# Fitting an antibody to an archaeal MoaD/ThiS family protein

Let's begin with a lysine. It sits on a strand of our target, an archaeal MoaD/ThiS family protein, where three loops of an antibody Fv meet it.

Here is the target: MYPSPQTIKVRKPSTLREFIEGLGTDFLYAYDRRVIIVLVNGELRWPSSRLNPDDKVTLFPIVTGG

And our starting design: VH: EVQLVESGGGLMRPGGSLKLSCAASGFTFSSYQMSWVRQTPEKRLEWVAYINSAGSFAYYADTEKGRFTISRDNAKNTLYLQLSSLKIEDTAMYYCVRQYKGSTDLDYWGQGTSVTVSS VL: DIKMTQSPSSMYASLGERVTFTCKASQDVDNEVSWFQQRPGKSPKTLIYRASTLADGVPSRFSGSGSGQDYSLTISSLEYEDMGVYFCLQDFNIPLTFGGGTKLELK

Predicted structure:
């Protein structure tokens, strides 16, 4: 079973990596390990990309059976 | 002017395959995210698949899991949908849909191409 | 999945009448709602995105409003060319999901 994607709107300016770190260390670990894919307004962005308020960040879990 | 022209639909038996195409013109195709949306005979709209502007990420509705492949060729300004293992439930008008630059909002719909699956 | 509910499935109105369509989301979609018009035999056409932003080329008699789970599309004064089916869509989260549509018929 694949969990549903999650979307969170940005409240404060930040980089994408800072935003994900703010969600929790589990999310940051998953992002760095590419266990999740993260889109900003539907597009892949660099971790250093700047986010603005009302940008949509969508987290897609990747499930591999190995 | 913006144009999206779908083609490749037809009448198929269950288990068959089709490849739909969408020719884009009048805008910088490689700058836009794209989706396929279908309209069933009951007139319900169902989102089918999404592809980012670079063609490097795609996501599919659960009902199409493993049977459909969305792709794009930015050099040819063309969006594709490969339909495989077709079911009667896949009968629909298939629309190519552009999303606003830098957003997920649907902003322009093609004319559609018809896919009919019957035994 | 986020469910979008449109009710009723059809309504009747007279030329010049103010008409309001409603759409309810199964959860807060933070204004990420679009409205589409489908005239008979035509593909859908975008009217409104992000709850209240009028798409280019759409007449000003169309407007959108709402927040949270409850959204509306209004035609301030109905014209003959406005007959058709109206759909809402949420694009807050994937999968994108549409309402079932409301058909507008002339009284």
């Amino acid at each position: 079973m694949y969990p549903s994607p999650q979307t969170i709107k940005v409240r404060k300016p930040s980089t994408l990596r800072e935003f994900i770190e703010g969600l929790g260390t589990d999310f940051l670990y998953a992002y760095d390990r590419r266990v999740i894919i993260v889109l900003v307004n539907g597009e892949l962005r660099w971790p250093s990309s700047r986010l603005n308020p009302d940008d949509k960040v969508t987290l897609f879990p990747i499930v591999t059976g190995g | 002017e913006v144009q999206l022209v779908e083609s490749g639909g037809g009448l198929m038996r269950p288990g068959g395959s089709l490849k739909l195409s969408c020719a884009a013109s009048g805008f910088t195709f490689s700058s836009y995210q794209m989706s396929w949306v279908r309209q069933t005979p009951e007139k319900r709209l169902e989102w089918v698949a999404y592809i980012n502007s670079a063609g490097s990420f795609a996501y599919y509705a659960d009902t199409e899991k493993g049977r459909f492949t969305i792709s794009r060729d930015n050099a040819k300004n063309t969006l594709y949908l490969q339909l495989s293992s077709l079911k009667i439930e896949d009968t629909a008008m298939y629309y190519c849909v552009r999303q606003y630059k830098g957003s997920t909002d649907l902003d322009y719909w093609g004319q559609g191409t018809s896919v009919t699956v019957s035994s | 999945d986020i469910k979008m509910t449109q009710s009723p499935s059809s309504m009747y109105a007279s030329l010049g009448e103010r008409v309001t369509f409603t759409c309810k989301a199964s959860q807060d979609v933070d204004n990420e709602v679009s409205w589409f018009q489908q005239r008979p035999g035509k593909s859908p056409k975008t009217l409104i995105y992000r709850a209240s932003t009028l798409a280019d080329g759409v007449p000003s008699r169309f407007s959108g409003s709402g927040s949270g789970q409850d959204y509306s599309l209004t035609i301030s004064s109905l014209e003959y060319e406005d007959m058709g089916v109206y759909f809402c869509l949420q694009d807050f989260n994937i999968p994108l999901t549409f309402g079932g549509g409301t058909k507008l018929e002339l009284k």

Every structure and binding change here is a computer's prediction, not an observation. Numbering runs sequentially along each chain. Antibody residues carry VH or VL; the others, like our lysine, Lys56, are the target's. Each round starts from the working design, which only an improvement replaces.

## VH tyrosine 50 to leucine; VL phenylalanine 92 to tryptophan

VH Tyr50 hydrogen-bonds to the Gly42 backbone, while VL Phe92 rests against Thr7 and Lys9. Adding these changes should make binding far weaker. No reliable complex emerges, so contacts cannot tell us why.

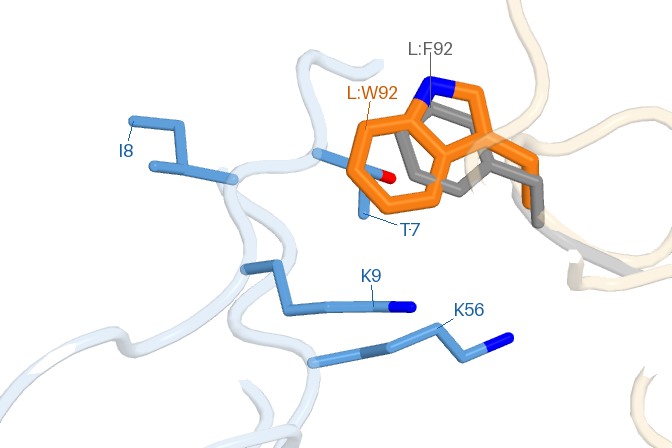
VL phenylalanine 92 (gray) to tryptophan (orange), near the target's Thr7 and Lys9 (blue). In every panel, a dashed line is a polar contact in that particular model; the description keeps to bonds found in a majority of the models.

## VH serine 53 to aspartate, glycine 102 to methionine

VH Ser53 hydrogen-bonds to Glu43, and VH Gly102 grazes Asn41. This pair makes predicted binding much weaker. The arrangement is uncertain, but an aspartate beside Glu43 plausibly brings repulsion.

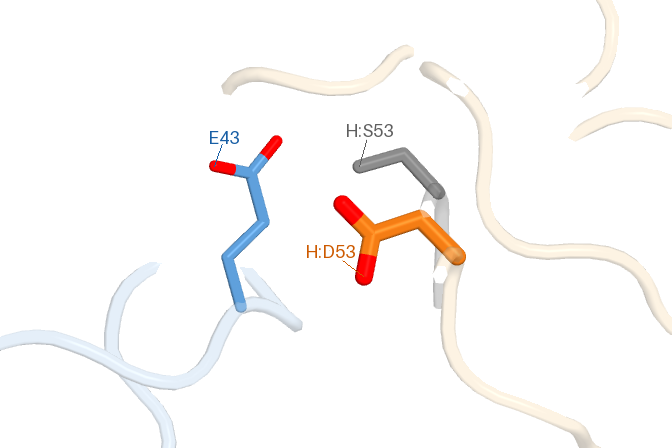
VH serine 53 to aspartate, beside Glu43.

## VH tyrosine 50 to glutamine, serine 53 to valine; VL phenylalanine 92 to isoleucine, asparagine 93 to aspartate

The VH pair holds Gly42 and Glu43; the VL pair holds Pro5, Thr7 and Lys9. This variant should bind far less avidly than the working design. It cannot be placed confidently, perhaps because two hydrogen-bonding patches are disturbed together.

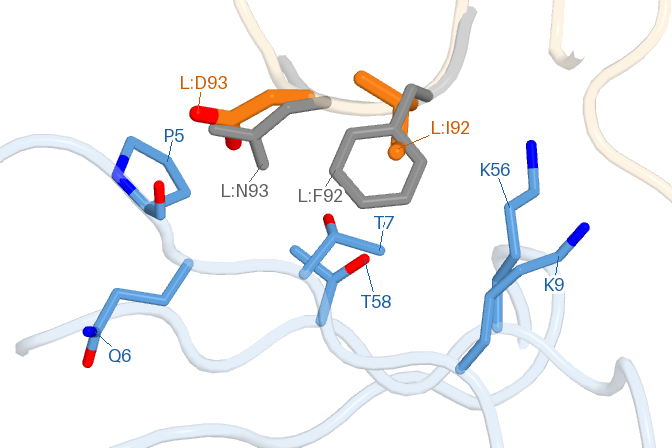
VL asparagine 93 to aspartate and phenylalanine 92 to isoleucine, overlaid on the earlier pose near Thr7.

## VH serine 56 to arginine, tyrosine 59 to leucine

In CDR-H2, VH Ser56 brushes Leu44 and VH Tyr59 covers Pro5 and Phe60. With these changes, predicted affinity drops sharply. Leucine keeps only Phe60, and arginine finds no lasting partner; either could be costly.

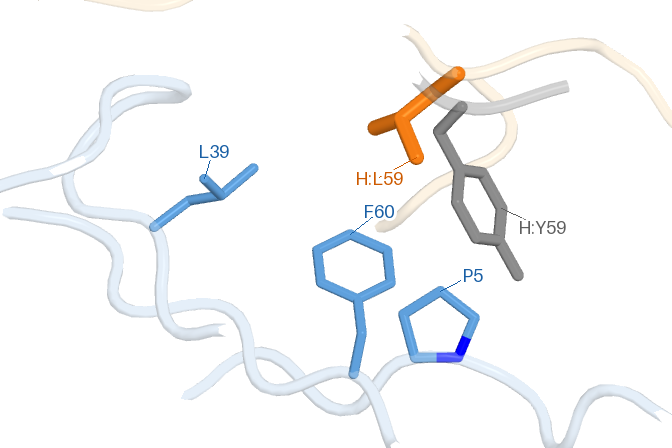
VH tyrosine 59 to leucine, near Pro5 and Phe60.

## VH threonine 104 to glutamine; VL leucine 96 to phenylalanine

VH Thr104, in CDR-H3, touches Asn41 and hydrogen-bonds to Lys56; VL Leu96 has no stable target contact. Adding both changes should tighten binding, so we carry them forward. Glutamine keeps the bond and reaches Gly42, though two polar contacts disappear elsewhere. Phenylalanine still lacks a target partner, so any contribution is probably indirect.

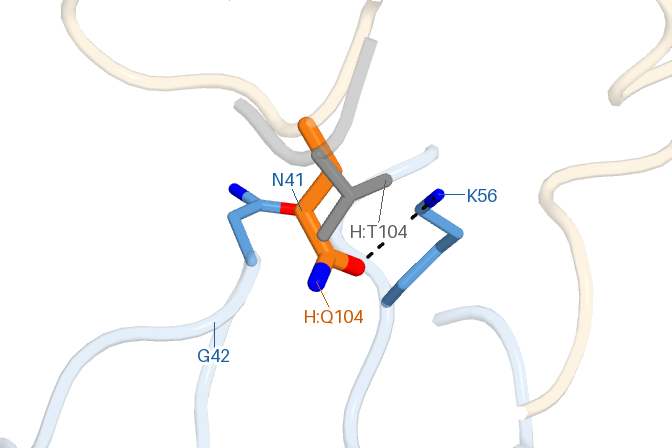
VH threonine 104 to glutamine, near Asn41, Gly42 and Lys56.

## VL phenylalanine 92 to asparagine, asparagine 93 to glutamine

Both original CDR-L3 residues lie against Thr7 and hydrogen-bond to it. Replacing them makes computed binding weaker. VL Asn92 hardly reaches Thr7, and VL Gln93 loses the Pro5 backbone bond, suggesting a looser fit along this strand.

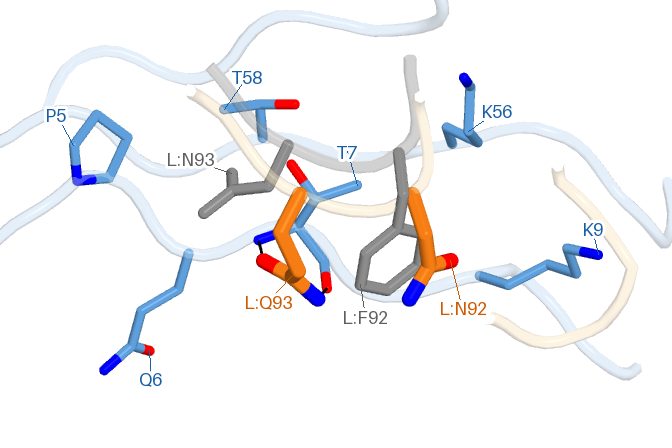
VL phenylalanine 92 to asparagine and asparagine 93 to glutamine, near Pro5 and Thr7.

## VL aspartate 30 to glutamine, aspartate 91 to tryptophan

These aspartates form salt bridges with Arg11 and Lys56, respectively. The variant should bind less avidly than the working design. Backbone hydrogen bonds survive, but both bridges go, so lost charge pairing is a likely cause.

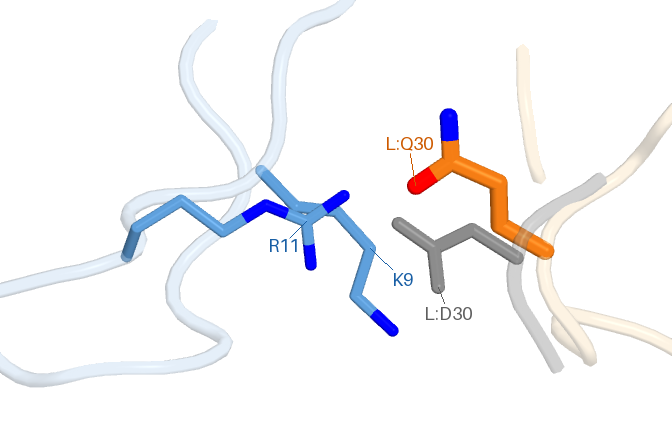
VL aspartate 30 to glutamine, near Lys9 and Arg11.

## VH serine 103 to threonine; VL isoleucine 94 to phenylalanine

VH Ser103 skims Asn41, and VL Ile94 leans on Phe60. As a result of these changes, predicted affinity increases, and we keep both. The new ring may suit Phe60 better. Threonine only grazes Lys56, but hydrogen bonds appear elsewhere, to Asn41 and Gly42, so we cannot assign the credit.

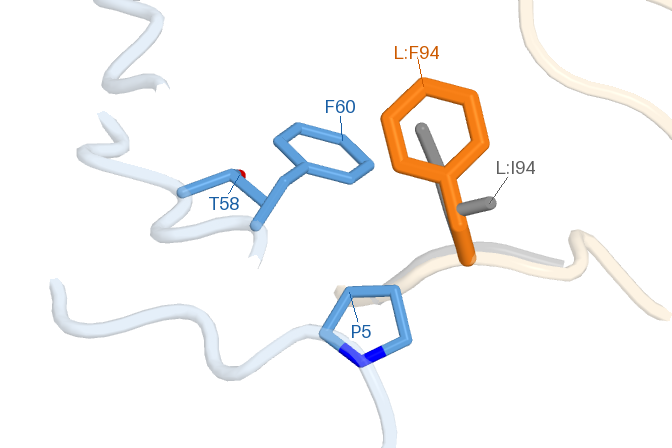
VL isoleucine 94 to phenylalanine, near Pro5, Thr58 and Phe60.

## VH asparagine 52 to lysine, serine 53 to asparagine; VL glutamate 32 to aspartate, phenylalanine 94 to histidine

The VH pair borders Glu43, VL Glu32 bridges Lys9 and Lys56, and VL Phe94 meets Phe60. Adding all four changes should weaken binding greatly. Without a dependable structure, the cause stays open.

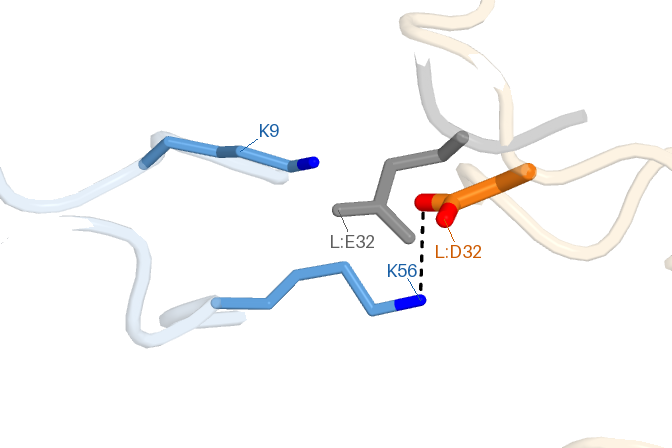
VL glutamate 32 to aspartate, near Lys9 and Lys56.

## VH tyrosine 50 to glutamine; VL aspartate 30 to serine

VH Tyr50 bonds to Gly42, and VL Asp30 bonds to Lys9 through its own backbone. These changes leave predicted binding about the same. Serine preserves that backbone bond, while glutamine gives up the Gly42 bond, which seems dispensable here.

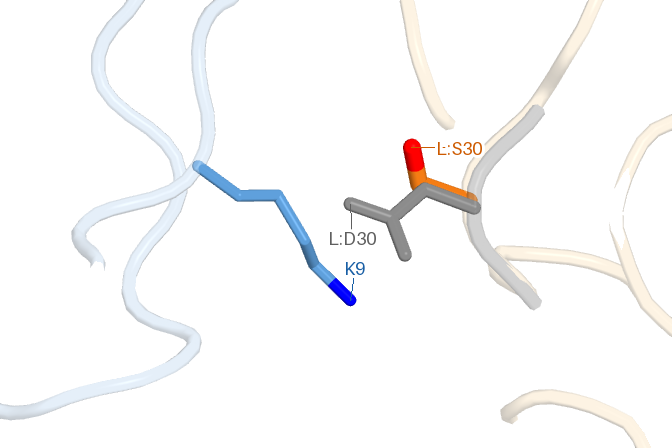
VL aspartate 30 to serine, beside Lys9.

## VH tyrosine 59 to tryptophan, threonine 103 to asparagine; VL aspartate 91 to glycine, asparagine 93 to glutamine

VH Tyr59 covers Pro5 and Phe60, VH Thr103 and VL Asp91 adjoin Lys56, and VL Asn93 bonds to Pro5 and Thr7. This variant should bind less avidly than the working design. Tryptophan adds Pro61 and VH Asn103 bonds to Lys56, but the missing acid and glutamine's lost Pro5 bond may outweigh them.

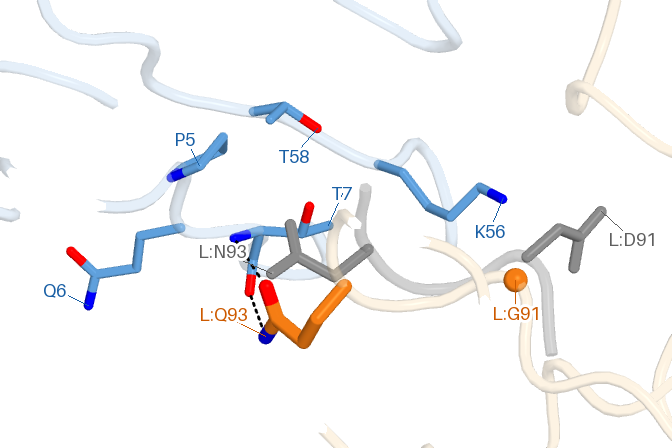
VL asparagine 93 to glutamine and aspartate 91 to glycine, near Thr7 and Lys56.

## VH asparagine 52 to threonine; VL glutamate 32 to aspartate

VH Asn52 skims the loop around Glu43; VL Glu32 lies along Lys9 and Lys56. With these changes, expected affinity decreases. Threonine's contact stays light. Aspartate, one carbon shorter, retains both salt bridges but loses the packing, suggesting that reach matters alongside charge.

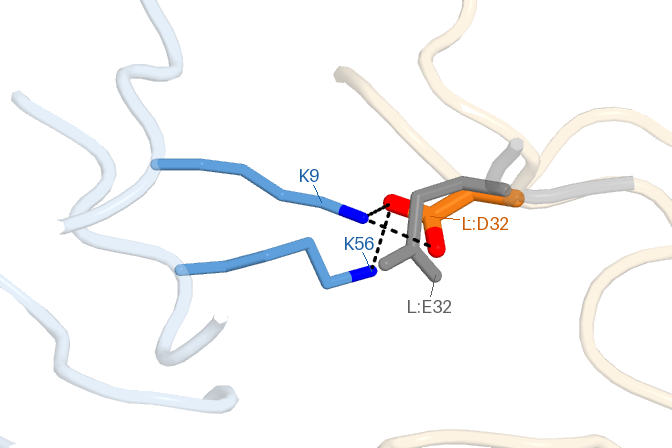
VL glutamate 32 to aspartate, with Lys9 and Lys56.

## VL glutamate 32 to arginine, asparagine 93 to isoleucine

VL Glu32 pairs with both lysines, and VL Asn93 bonds to Pro5 and Thr7. Adding these changes should make binding far weaker. Arginine puts positive charge beside Lys56, and isoleucine's side chain cannot hydrogen-bond. Both probably hurt.

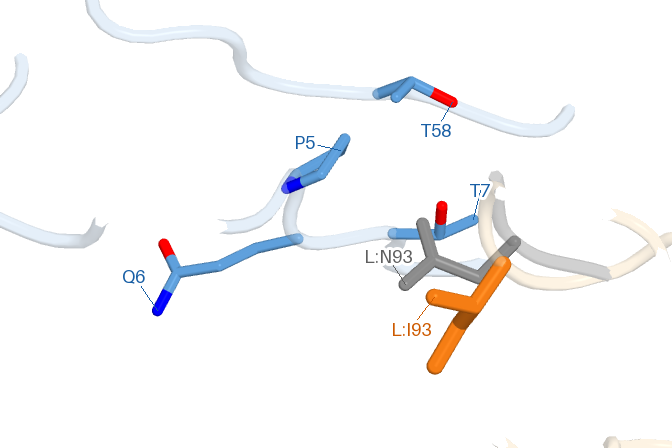
VL asparagine 93 to isoleucine, near Pro5 and Thr7.

## VH asparagine 52 to threonine, serine 56 to asparagine, glutamine 99 to histidine, glutamine 104 to threonine

The first two residues brush the Leu44 loop, VH Gln99 has no persistent target contact, and VH Gln104 touches Asn41 and Gly42. The set makes predicted binding stronger and joins the working design. VH Asn56 and VH Phe57 now press against Leu44, while Lys56 regains a hydrogen bond from VH Thr104 and a salt bridge from VL Asp91. Either patch could explain the gain; VH Thr52 and VH His99 make little or no contact.

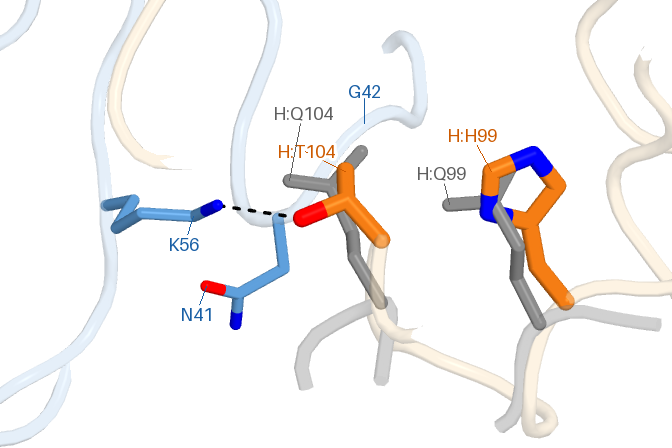
VH glutamine 104 to threonine and glutamine 99 to histidine, with Asn41, Gly42 and Lys56.

## VH tyrosine 59 to tryptophan, glycine 102 to methionine

VH Tyr59 still covers Pro5 and Phe60, and VH Gly102 grazes Asn41. The variant should bind about as avidly as the working design. Tryptophan extends to Pro61 and methionine brushes Arg45, apparently for no net benefit.

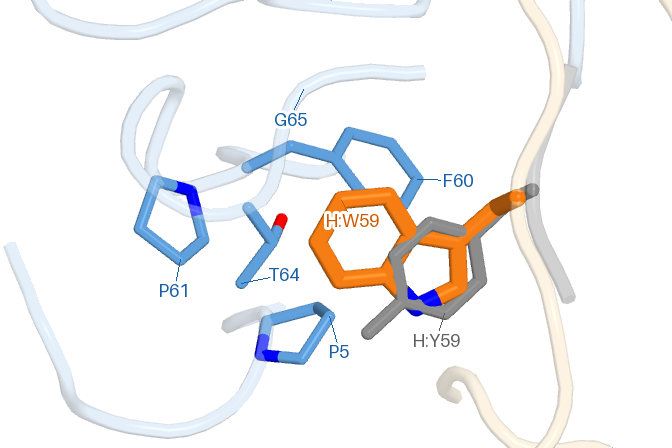
VH tyrosine 59 to tryptophan, near Pro5, Phe60 and Pro61.

## VH tyrosine 59 to threonine; VL phenylalanine 94 to tryptophan

Both original rings touch Pro5 and Phe60. After these changes, computed affinity roughly holds. Both replacements keep Phe60 and release Pro5, but tryptophan reaches Leu39, perhaps compensating for the smaller threonine.

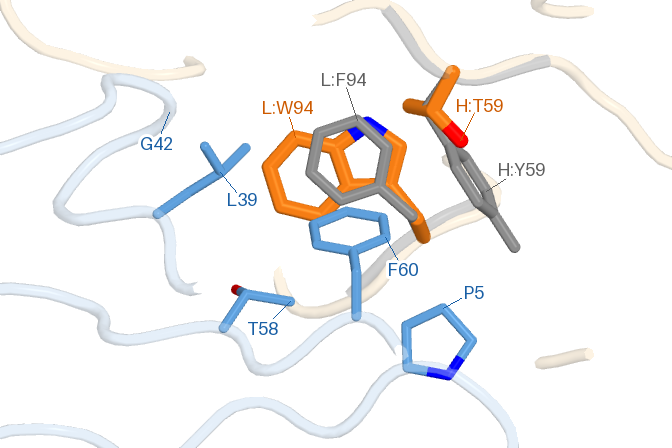
VL phenylalanine 94 to tryptophan and VH tyrosine 59 to threonine, near Leu39 and Phe60.

## VL aspartate 30 to glutamate, aspartate 91 to tyrosine, asparagine 93 to serine, phenylalanine 94 to serine

In order, these residues engage Arg11, Lys56, Thr7 and Phe60. Adding the changes should make binding much weaker. No convincing complex forms, possibly because CDR-L3 loses an acid, an amide and its ring on Phe60 at once.

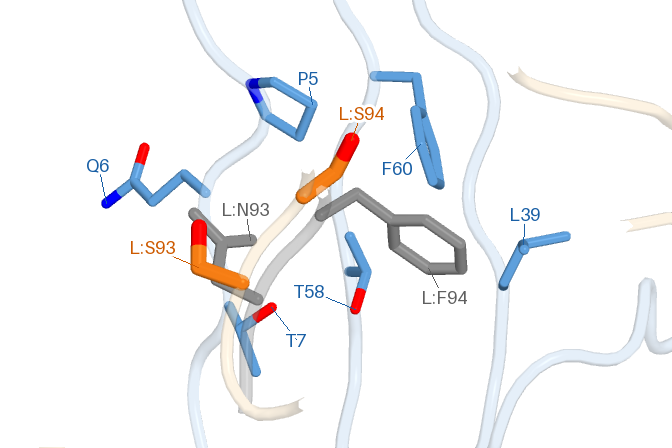
VL asparagine 93 and phenylalanine 94, each to serine, overlaid on the earlier pose near Thr7 and Phe60.

## What this target wants

Our best design comes from round fourteen: VH: EVQLVESGGGLMRPGGSLKLSCAASGFTFSSYQMSWVRQTPEKRLEWVAYITSAGNFAYYADTEKGRFTISRDNAKNTLYLQLSSLKIEDTAMYYCVRHYKGTTDLDYWGQGTSVTVSS VL: DIKMTQSPSSMYASLGERVTFTCKASQDVDNEVSWFQQRPGKSPKTLIYRASTLADGVPSRFSGSGSGQDYSLTISSLEYEDMGVYFCLQDFNFPFTFGGGTKLELK

It carries VH Thr52, Asn56, His99 and Thr103, plus VL Phe94 and Phe96; VH position 104 is back to threonine. It is predicted to bind far better than the start, through a confidently modelled interface.

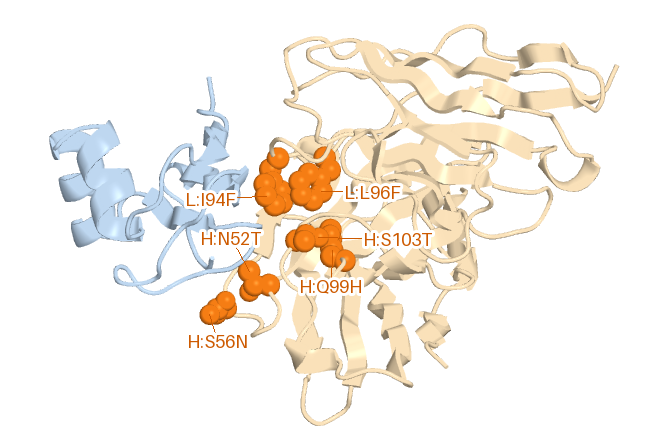
The final complex, target pale blue and binder pale orange, with changed side chains as orange spheres.

So we return to our lysine. The predictions favor acids around Lys56 and Lys9, particularly the long VL Glu32, together with VL Asp91. Along Thr7, they favor the ring of VL Phe92 and the short amide of VL Asn93. Phe60 suits aromatic neighbors, VH Phe57, VH Tyr59 and VL Phe94, while the Glu43–Leu44 loop suits compact polar ones, VH Ser53 and VH Asn56. VH positions 50 and 59 and VL position 30 allow some variation.

Because changes always come in groups, each preference is an inference. Still, the predictions favor avoiding like charges beside Lys56 or Glu43, and leaving the hydrogen bonds from CDR-L3 to Pro5 and Thr7 intact.